Nanobody design against canid prostate and testis expressed protein 1-like

The target was prostate and testis expressed protein 1-like from Canidae, possibly a single domain of the full protein.

Target sequence: MTEIIQCRMCHLQFPGEKCSRGRGFCIATENEVCMTGRIFKKDGTPWLTFMGCLEKCANVDKIKWSIYLVKFRCCRGYDLCNESL

The binder was a nanobody (VHH), with this starting sequence: QVQLVESGGGLVQAGGSLTLSCVASGRSFSTYNMGWFRQAPGKEREFVAAIVWIGGIPNYADSVKGRFTISRDDAKNTVYLQMNSLKPEETAVYYCAAQPRSPIIGEPEWYSYWGQGTQVTVSS

Modelled complex:
């Protein structure tokens, strides 16, 4: 039996602020999970957060995107699990 | 159905330049990371460049850094690869690829959609 869950969607959110773009929900299919991605400047300062549904997700820390570092967290245990990540 | 279609390949002399284009259809890719990979005969497909959906953050393989430039135009659902100072060893089929916001941007198995490829031949 395939279970479908809801995930928080936000395309762009600055630190300490409400979601600036793409606020909503997405439906994660059997092959998807909820995710939260956080982008940090090289000195560790938070820059941007994004959330959504993702098929190929892994929990990672400090993956380099050019001069930025990225942290991803993935979850599927309950609706909107990615809000607290 | 989602399609990625590359164009702009061809024959060029060493030191020359080419611009590759990749037009996506079937959905918007504005929240997707877009990448270019290449495959020479008898070799594995290798990472060339990727551009992250957020902020347009470009990432390059060390071998092309400073010579290649990746860019995107989300209104046209198109990604570009400007290739300057081309070398004979860069002869390969170049592939456009797309992945939704995945953290691993340099590995082909993390990409969900692929184009058919365009041949680039660099003659000495």
């Amino acid at each position: 039996m395939t279970e479908i869950i809801q995930c928080r969607m936000c395309h762009l959110q600055f630190p300490g602020e409400k979601c600036s773009r793409g606020r909503g929900f997405c439906i994660a299919t059997e092959n998807e999970v909820c995710m939260t991605g956080r982008i940090f400047k090289k000195d560790g300062t938070p820059w941007l957060t994004f959330m959504g549904c993702l098929e190929k997700c892994a929990n990672v820390d400090k993956i380099k995107w050019s001069i930025y570092l990225v942290k991803f967290r993935c979850c599927r245990g309950y609706d909107l699990c990615n809000e607290s990540l | 159905q989602v399609q990625l279609v590359e164009s702009g390949g061809g024959l060029v002399q060493a030191g020359g330049s080419l611009t590759l284009s990749c037009v996506a259809s079937g959905r918007s890719f504005s929240t997707y990371n877009m990448g270019w990979f290449r495959q020479a005969p008898g070799k594995e497909r290798e990472f060339v460049a990727a551009i992250v959906w957020i902020g347009g953050i470009p990432n390059y393989a060390d071998s092309v850094k400073g010579r290649f430039t990746i860019s995107r135009d989300d209104a046209k659902n198109t990604v570009y690869l400007q290739m300057n100072s081309l070398k004979p060893e860069e002869t390969a089929v170049y592939y456009c690829a797309a992945q939704p916001r995945s953290p691993i941007i340099g590995e082909p198995e993390w990409y969900s959609y692929w184009g058919q490829g365009t041949q680039v031949t660099v003659s000495s």

The site lay mostly on the target's strands and was rich in hydrophobic residues, including Leu12, Ile39, Leu48, Phe50, Val60 and Trp65, with loop residues such as Lys56 and Ser66 alongside. The starting binder met it through Thr31 of CDR1, residues 52 to 59 of CDR2 and residues 100 to 110 of CDR3. Numbering runs sequentially along each chain and follows no antibody scheme.

All structures and effects on binding described here were computed, not measured. Each trial made one or more replacements in the baseline, the best design up to that point, and was compared with it.

In trial 1, the computed result for I54V was much weaker binding. The binder's Ile54, in CDR2, had rested against the target's Leu12, Ile39 and Leu48, and with valine the binder could not be placed reliably. Valine is one carbon shorter and may have left this hydrophobic patch underfilled.

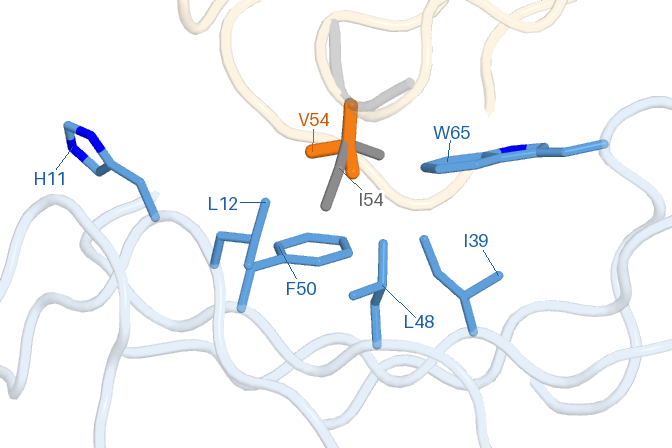
I54V overlaid on the earlier design's pose near the target's Leu12, Ile39 and Leu48, with the old side chain in gray, the new one in orange and target residues in blue. Here and below, any dashes link polar atoms that lie close in one sampled model; some don't hold up in repeat predictions, and the text doesn't count them.

I54N, in trial 2, appeared highly detrimental to predicted binding. It too left no dependable pose. A polar amide probably suited the same patch poorly, since those aliphatic side chains offer nothing to replace its hydrogen bonds with water.

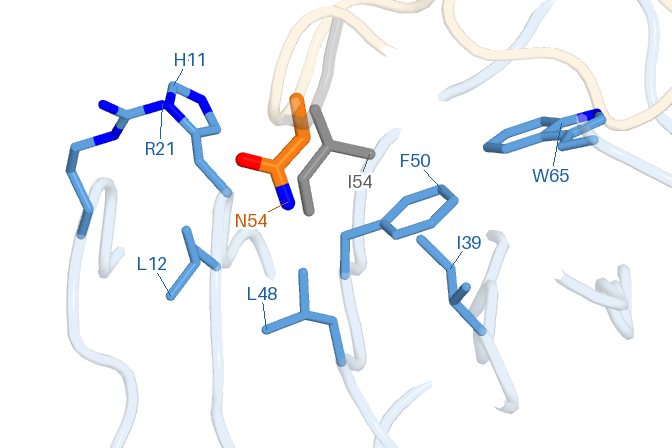
I54N overlaid on the earlier pose, with the target's Leu12, Ile39, Leu48 and Phe50.

As for P58F/I104P in trial 3, the binder was predicted to bind far worse. Its Pro58 in CDR2 had only grazed the target's Ser66, and its Ile104 in CDR3 had only grazed Ile63. Such light contacts did not explain why the pose became uncertain. Removing one proline and adding another may have reshaped either loop.

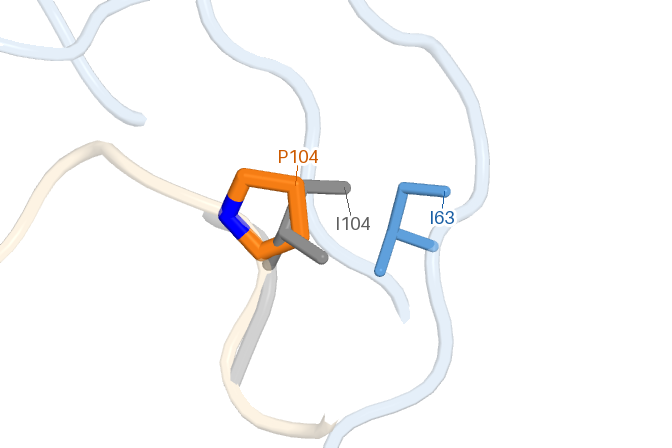
I104P overlaid on the earlier pose, beside the target's Ile63.

Trial 4 made P100Y/R101Q/I104Y, all in CDR3, and predicted binding improved over the baseline. The binder's Pro100 had packed against the target's Leu54, and Arg101 against Met35 and Phe50. Tyr100 merely brushed the target's Cys53 and Leu54, Gln101 lay loosely by Met35, Phe50, Leu54 and Phe72, and Tyr104 added a light touch on Val60 to the one on Ile63. Elsewhere, the binder's Ile54 gained the target's Phe50, while Trp110 lost Cys57 and Ala58.

These mostly lighter contacts did not account for the gain, and no single replacement could be credited. All three were carried into the new baseline.

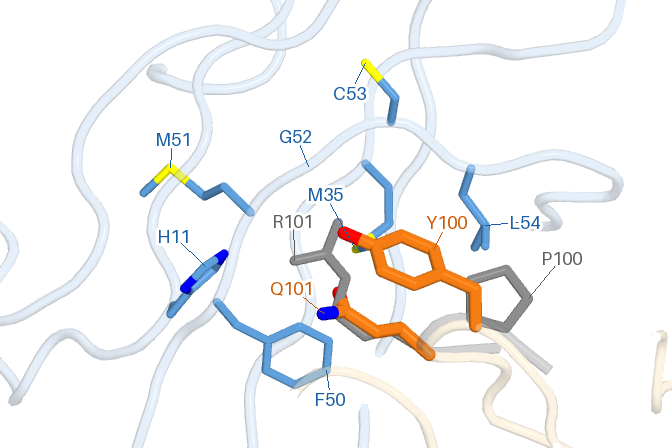
P100Y and R101Q, with the target's Met35, Phe50, Cys53 and Leu54.

Trial 5 applied I54V to this baseline, and the computed binding was weaker. This time the pose held. The binder's Val54 kept the target's Ile39, Leu48 and Phe50 but no longer packed against Leu12, suggesting that isoleucine's extra carbon was needed to span the patch.

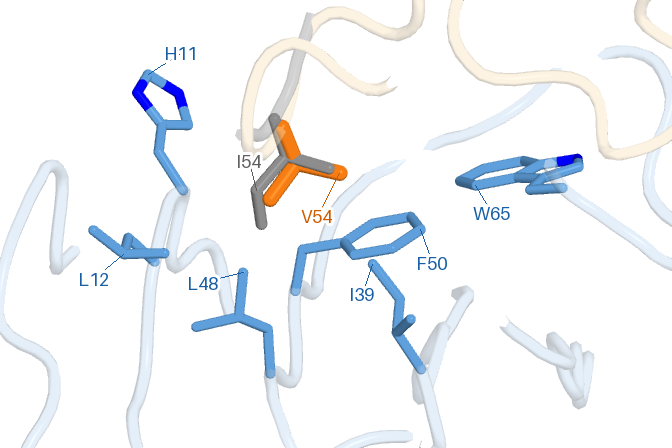
I54V, with the target's Leu12, Ile39, Leu48 and Phe50.

Y100W/I105L, in trial 6, appeared detrimental in the prediction. The binder's Trp100 sat more firmly on the target's Leu54 than tyrosine had, Leu105 met Trp65 as isoleucine had, and Gln101 gained Met35. However, the binder's Ile54 lost the target's Phe50. Closer packing in CDR3 may have come at the expense of CDR2, though either replacement could have been responsible.

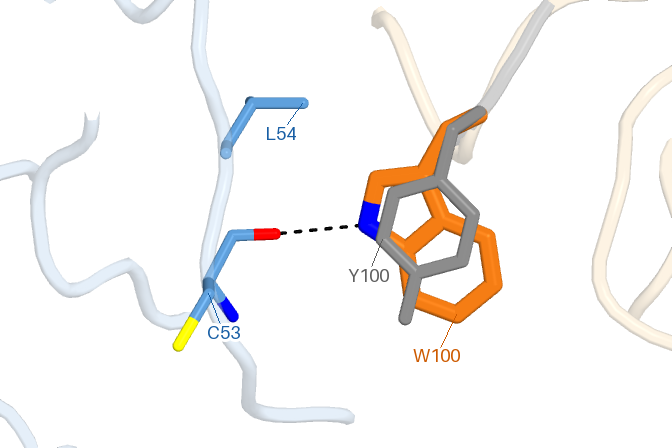
Y100W, with the target's Cys53 and Leu54.

With S102F in trial 7, the binder ended up binding worse in the model. Its Ser102, in CDR3, had been in faint contact with the target's Trp65 and Phe72, whereas phenylalanine lay against Leu54 and Lys56. The added packing did not explain the decline, but the broad, rigid ring may have fitted the space awkwardly.

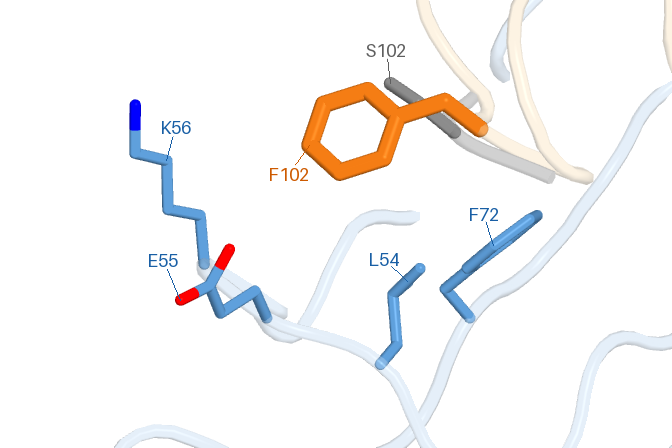
S102F, with the target's Leu54, Glu55, Lys56 and Phe72.

Trial 8 made T31Y/Y104W, and predicted binding held about steady. The binder's Tyr31 leaned on the target's His11 just as threonine had. Trp104 packed against the target's Ala58 and Val60, where tyrosine had skimmed Val60 and Ile63. The larger rings were accommodated together without a net benefit, and the baseline was kept.

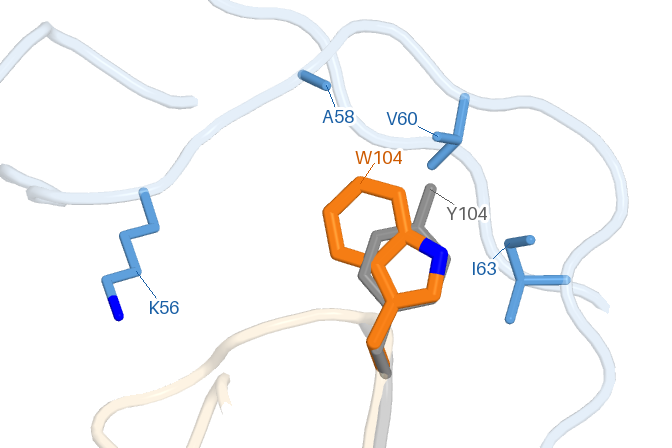
Y104W, with the target's Ala58, Val60 and Ile63.

The computed result for V52I/W53G, in trial 9, was much weaker binding. In CDR2, the binder's Val52 had sat against the target's Trp65, and Trp53 had covered His11 and Phe50. The variant had no reliable pose. Losing the whole indole ring was a plausible cause, although the larger residue at position 52 may also have contributed.

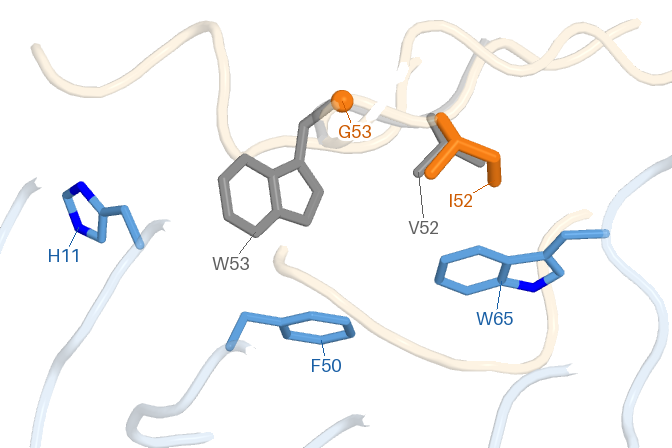
V52I and W53G, with the target's His11, Phe50 and Trp65.

V52I/Y100S/Y104T, in trial 10, appeared very damaging to predicted binding. The binder's position again became uncertain. Isoleucine may have crowded the target's Trp65. Alternatively, the binder's two tyrosines, despite their light contacts around the target's Leu54 and Val60, may have supported CDR3 in a way that small polar residues could not.

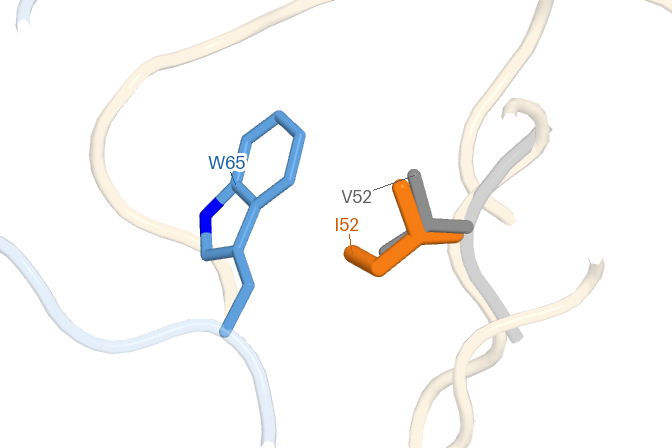
V52I, beside the target's Trp65.

As for V52P/S102G/Y104L in trial 11, the binder was expected to bind far worse. No trustworthy pose emerged. The binder's Val52 had packed against the target's Trp65, while Ser102 and Tyr104 had been only lightly engaged. Proline restricts the backbone and glycine loosens it, so either loop may have changed shape.

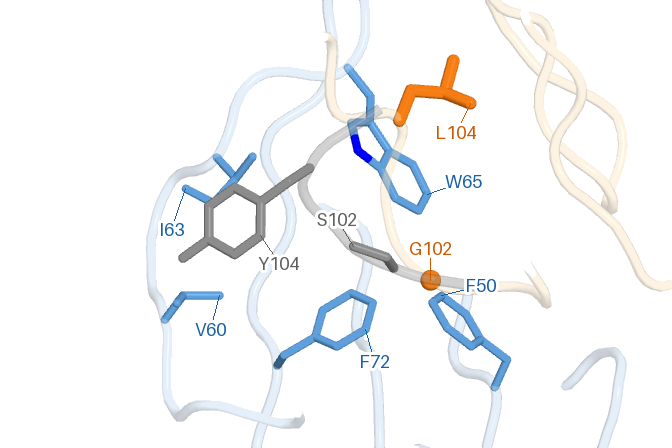
S102G and Y104L overlaid on the earlier pose, with the target's Val60, Ile63, Trp65 and Phe72.

Trial 12 made I54L/P103G/W110Q, and predicted binding deteriorated sharply against the baseline. The binder's Pro103 had nestled against the target's Val60, Ile63 and Phe72, with a backbone hydrogen bond to Trp65, and its Trp110 had lain on Lys56. The variant gave up both rings, changed the branching at position 54 over the hydrophobic patch, and could not be docked with confidence. With so much disturbed, the effect of leucine itself remained unknown.

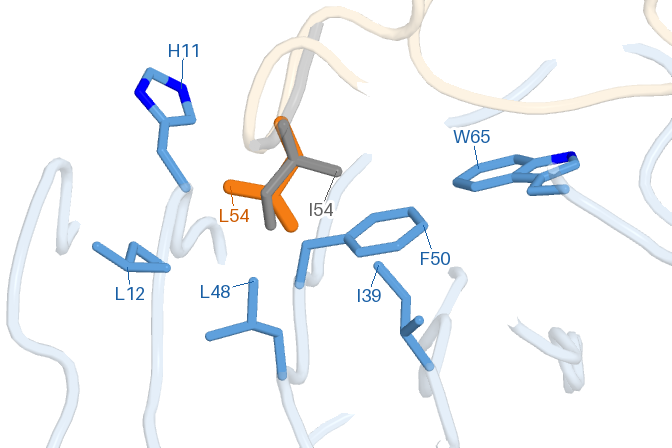
I54L overlaid on the earlier pose, with the target's Leu12, Ile39, Leu48 and Phe50.

For Y100L/P103I, in trial 13, the computed binding was much weaker. The pose was again unreliable, even though both new residues were hydrophobic. The binder's Tyr100 had made little contact, so suspicion fell more on the loss of Pro103, whose ring may have held the backbone in place for the hydrogen bond to the target's Trp65. Neither replacement was tested alone.

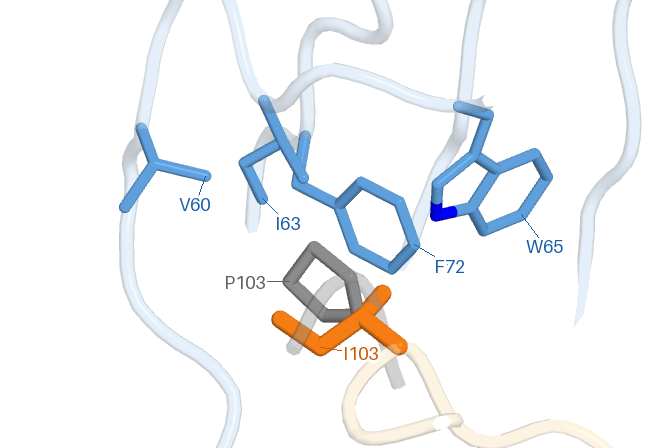
P103I, with the target's Val60, Ile63, Trp65 and Phe72.

V52Y/W53F/N59E, in trial 14, appeared strongly detrimental in the model. It left no settled pose. The binder's Asn59 had packed against the target's Trp65 and hydrogen-bonded to the backbone of Ser66, and glutamate is longer, charged and lacks the amide donor. Tyr52 also brought much more bulk to the spot beside Trp65, while Phe53 offered a smaller ring to His11 and Phe50. Any of these could have mattered.

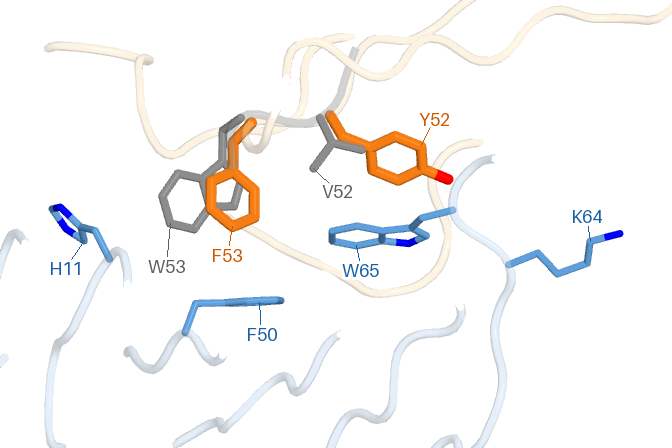
V52Y and W53F, with the target's His11, Phe50 and Trp65.

With W53Y/I105T in trial 15, the binder ended up with far worse predicted binding. Its Trp53 had met the target's His11 and Phe50, and its Ile105 had met Trp65. Both replacements reduced nonpolar surface and introduced a hydroxyl, which may explain why the binder no longer had a well-defined position.

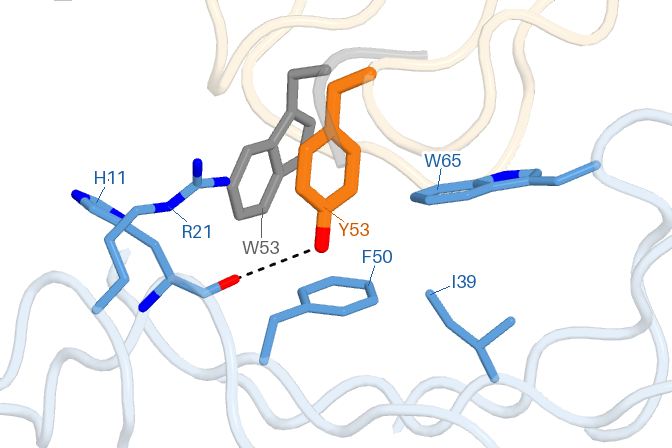
W53Y, with the target's His11, Ile39 and Phe50.

Trial 16 made G55V/W110F, and predicted binding improved on the baseline. The binder's Gly55 in CDR2 had made no lasting contact, but valine packed against the target's Trp47 and Leu48, while the binder's Ile57 lost its contact with Trp47. Phe110 rested on the target's Lys56 as tryptophan had. The new hydrophobic packing at position 55 was a plausible source of the gain, though it was not isolated. Both replacements joined the baseline.

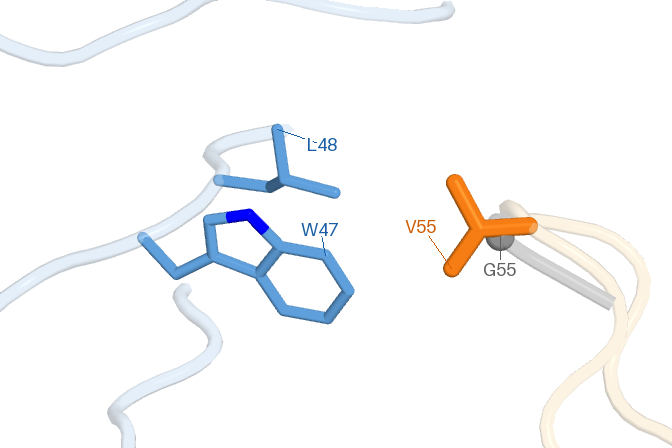
G55V, with the target's Trp47 and Leu48.

The computed result for V52P/V55G, in trial 17, was much weaker binding. The binder's Pro52 still packed against the target's Trp65, but Gly55 lost Leu48 and only grazed Trp47. This was consistent with a useful role for Val55, although proline may also have strained CDR2.

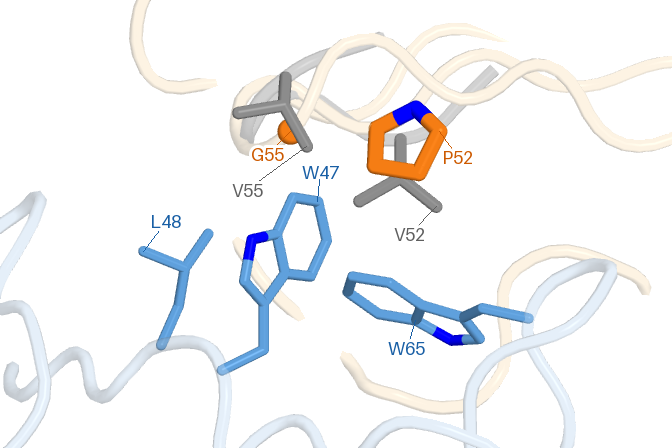
V52P and V55G, with the target's Trp47, Leu48 and Trp65.

S102L, in trial 18, appeared beneficial to predicted binding. The binder's Ser102 had made only glancing contact with the target's Leu54, Trp65 and Phe72, whereas leucine packed against Leu54 and Lys56. The binder's Tyr100 also settled onto the target's Leu54 and Tyr104 onto Val60, while Phe110 lost Lys56. Phenylalanine at position 102 had reached the same two residues as leucine and fared worse, albeit on an earlier baseline, so leucine's smaller, more adaptable shape probably mattered. The replacement was kept.

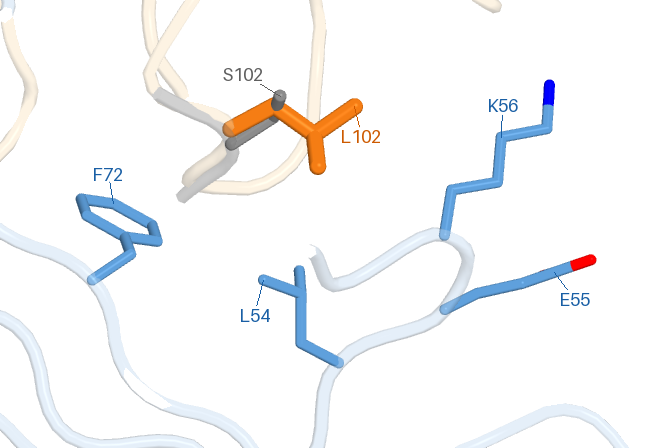
S102L, with the target's Leu54, Glu55, Lys56 and Phe72.

The best design overall carried G55V/P100Y/R101Q/S102L/I104Y/W110F. It was predicted to bind far better than the starting nanobody, with a confidently modelled interface.

Final sequence: QVQLVESGGGLVQAGGSLTLSCVASGRSFSTYNMGWFRQAPGKEREFVAAIVWIVGIPNYADSVKGRFTISRDDAKNTVYLQMNSLKPEETAVYYCAAQYQLPYIGEPEFYSYWGQGTQVTVSS

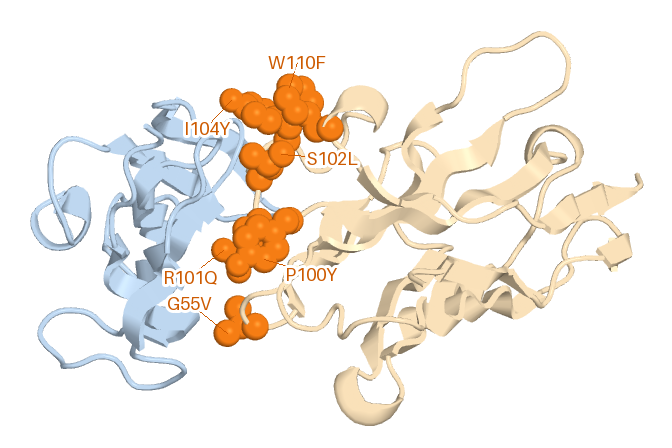
The whole final complex, with the target in pale blue, the binder in pale orange and the side chains that differ from the start as orange spheres.

Overall, the predictions favored a largely hydrophobic interface with closely fitted side chains. In the binder's CDR2, they favored isoleucine at 54 over the target's Leu12, Ile39, Leu48 and Phe50, a large aromatic Trp53 over His11 and Phe50, and a small branched Val55 against Trp47 and Leu48. The target's Trp65 was surrounded by the binder's Val52, Ile57, Asn59 and Ile105, with Asn59 also hydrogen-bonding to the backbone of Ser66.

In CDR3, they favored leucine at 102 against the target's Leu54 and Lys56, and Pro103 against Val60, Ile63 and Phe72, with its backbone hydrogen bond to Trp65. Tyrosines at 100 and 104 completed the packing on the target's Leu54 and Val60.

The clearest things to avoid were a shorter or polar residue at binder position 54 and phenylalanine at 102. Every variant that altered Val52, Trp53, Asn59, Pro103 or Ile105 also had worse predicted binding, though always alongside other replacements. Extra bulk and added contact were not enough on their own, and the predictions favored side chains that matched the space while preserving the packing of both loops.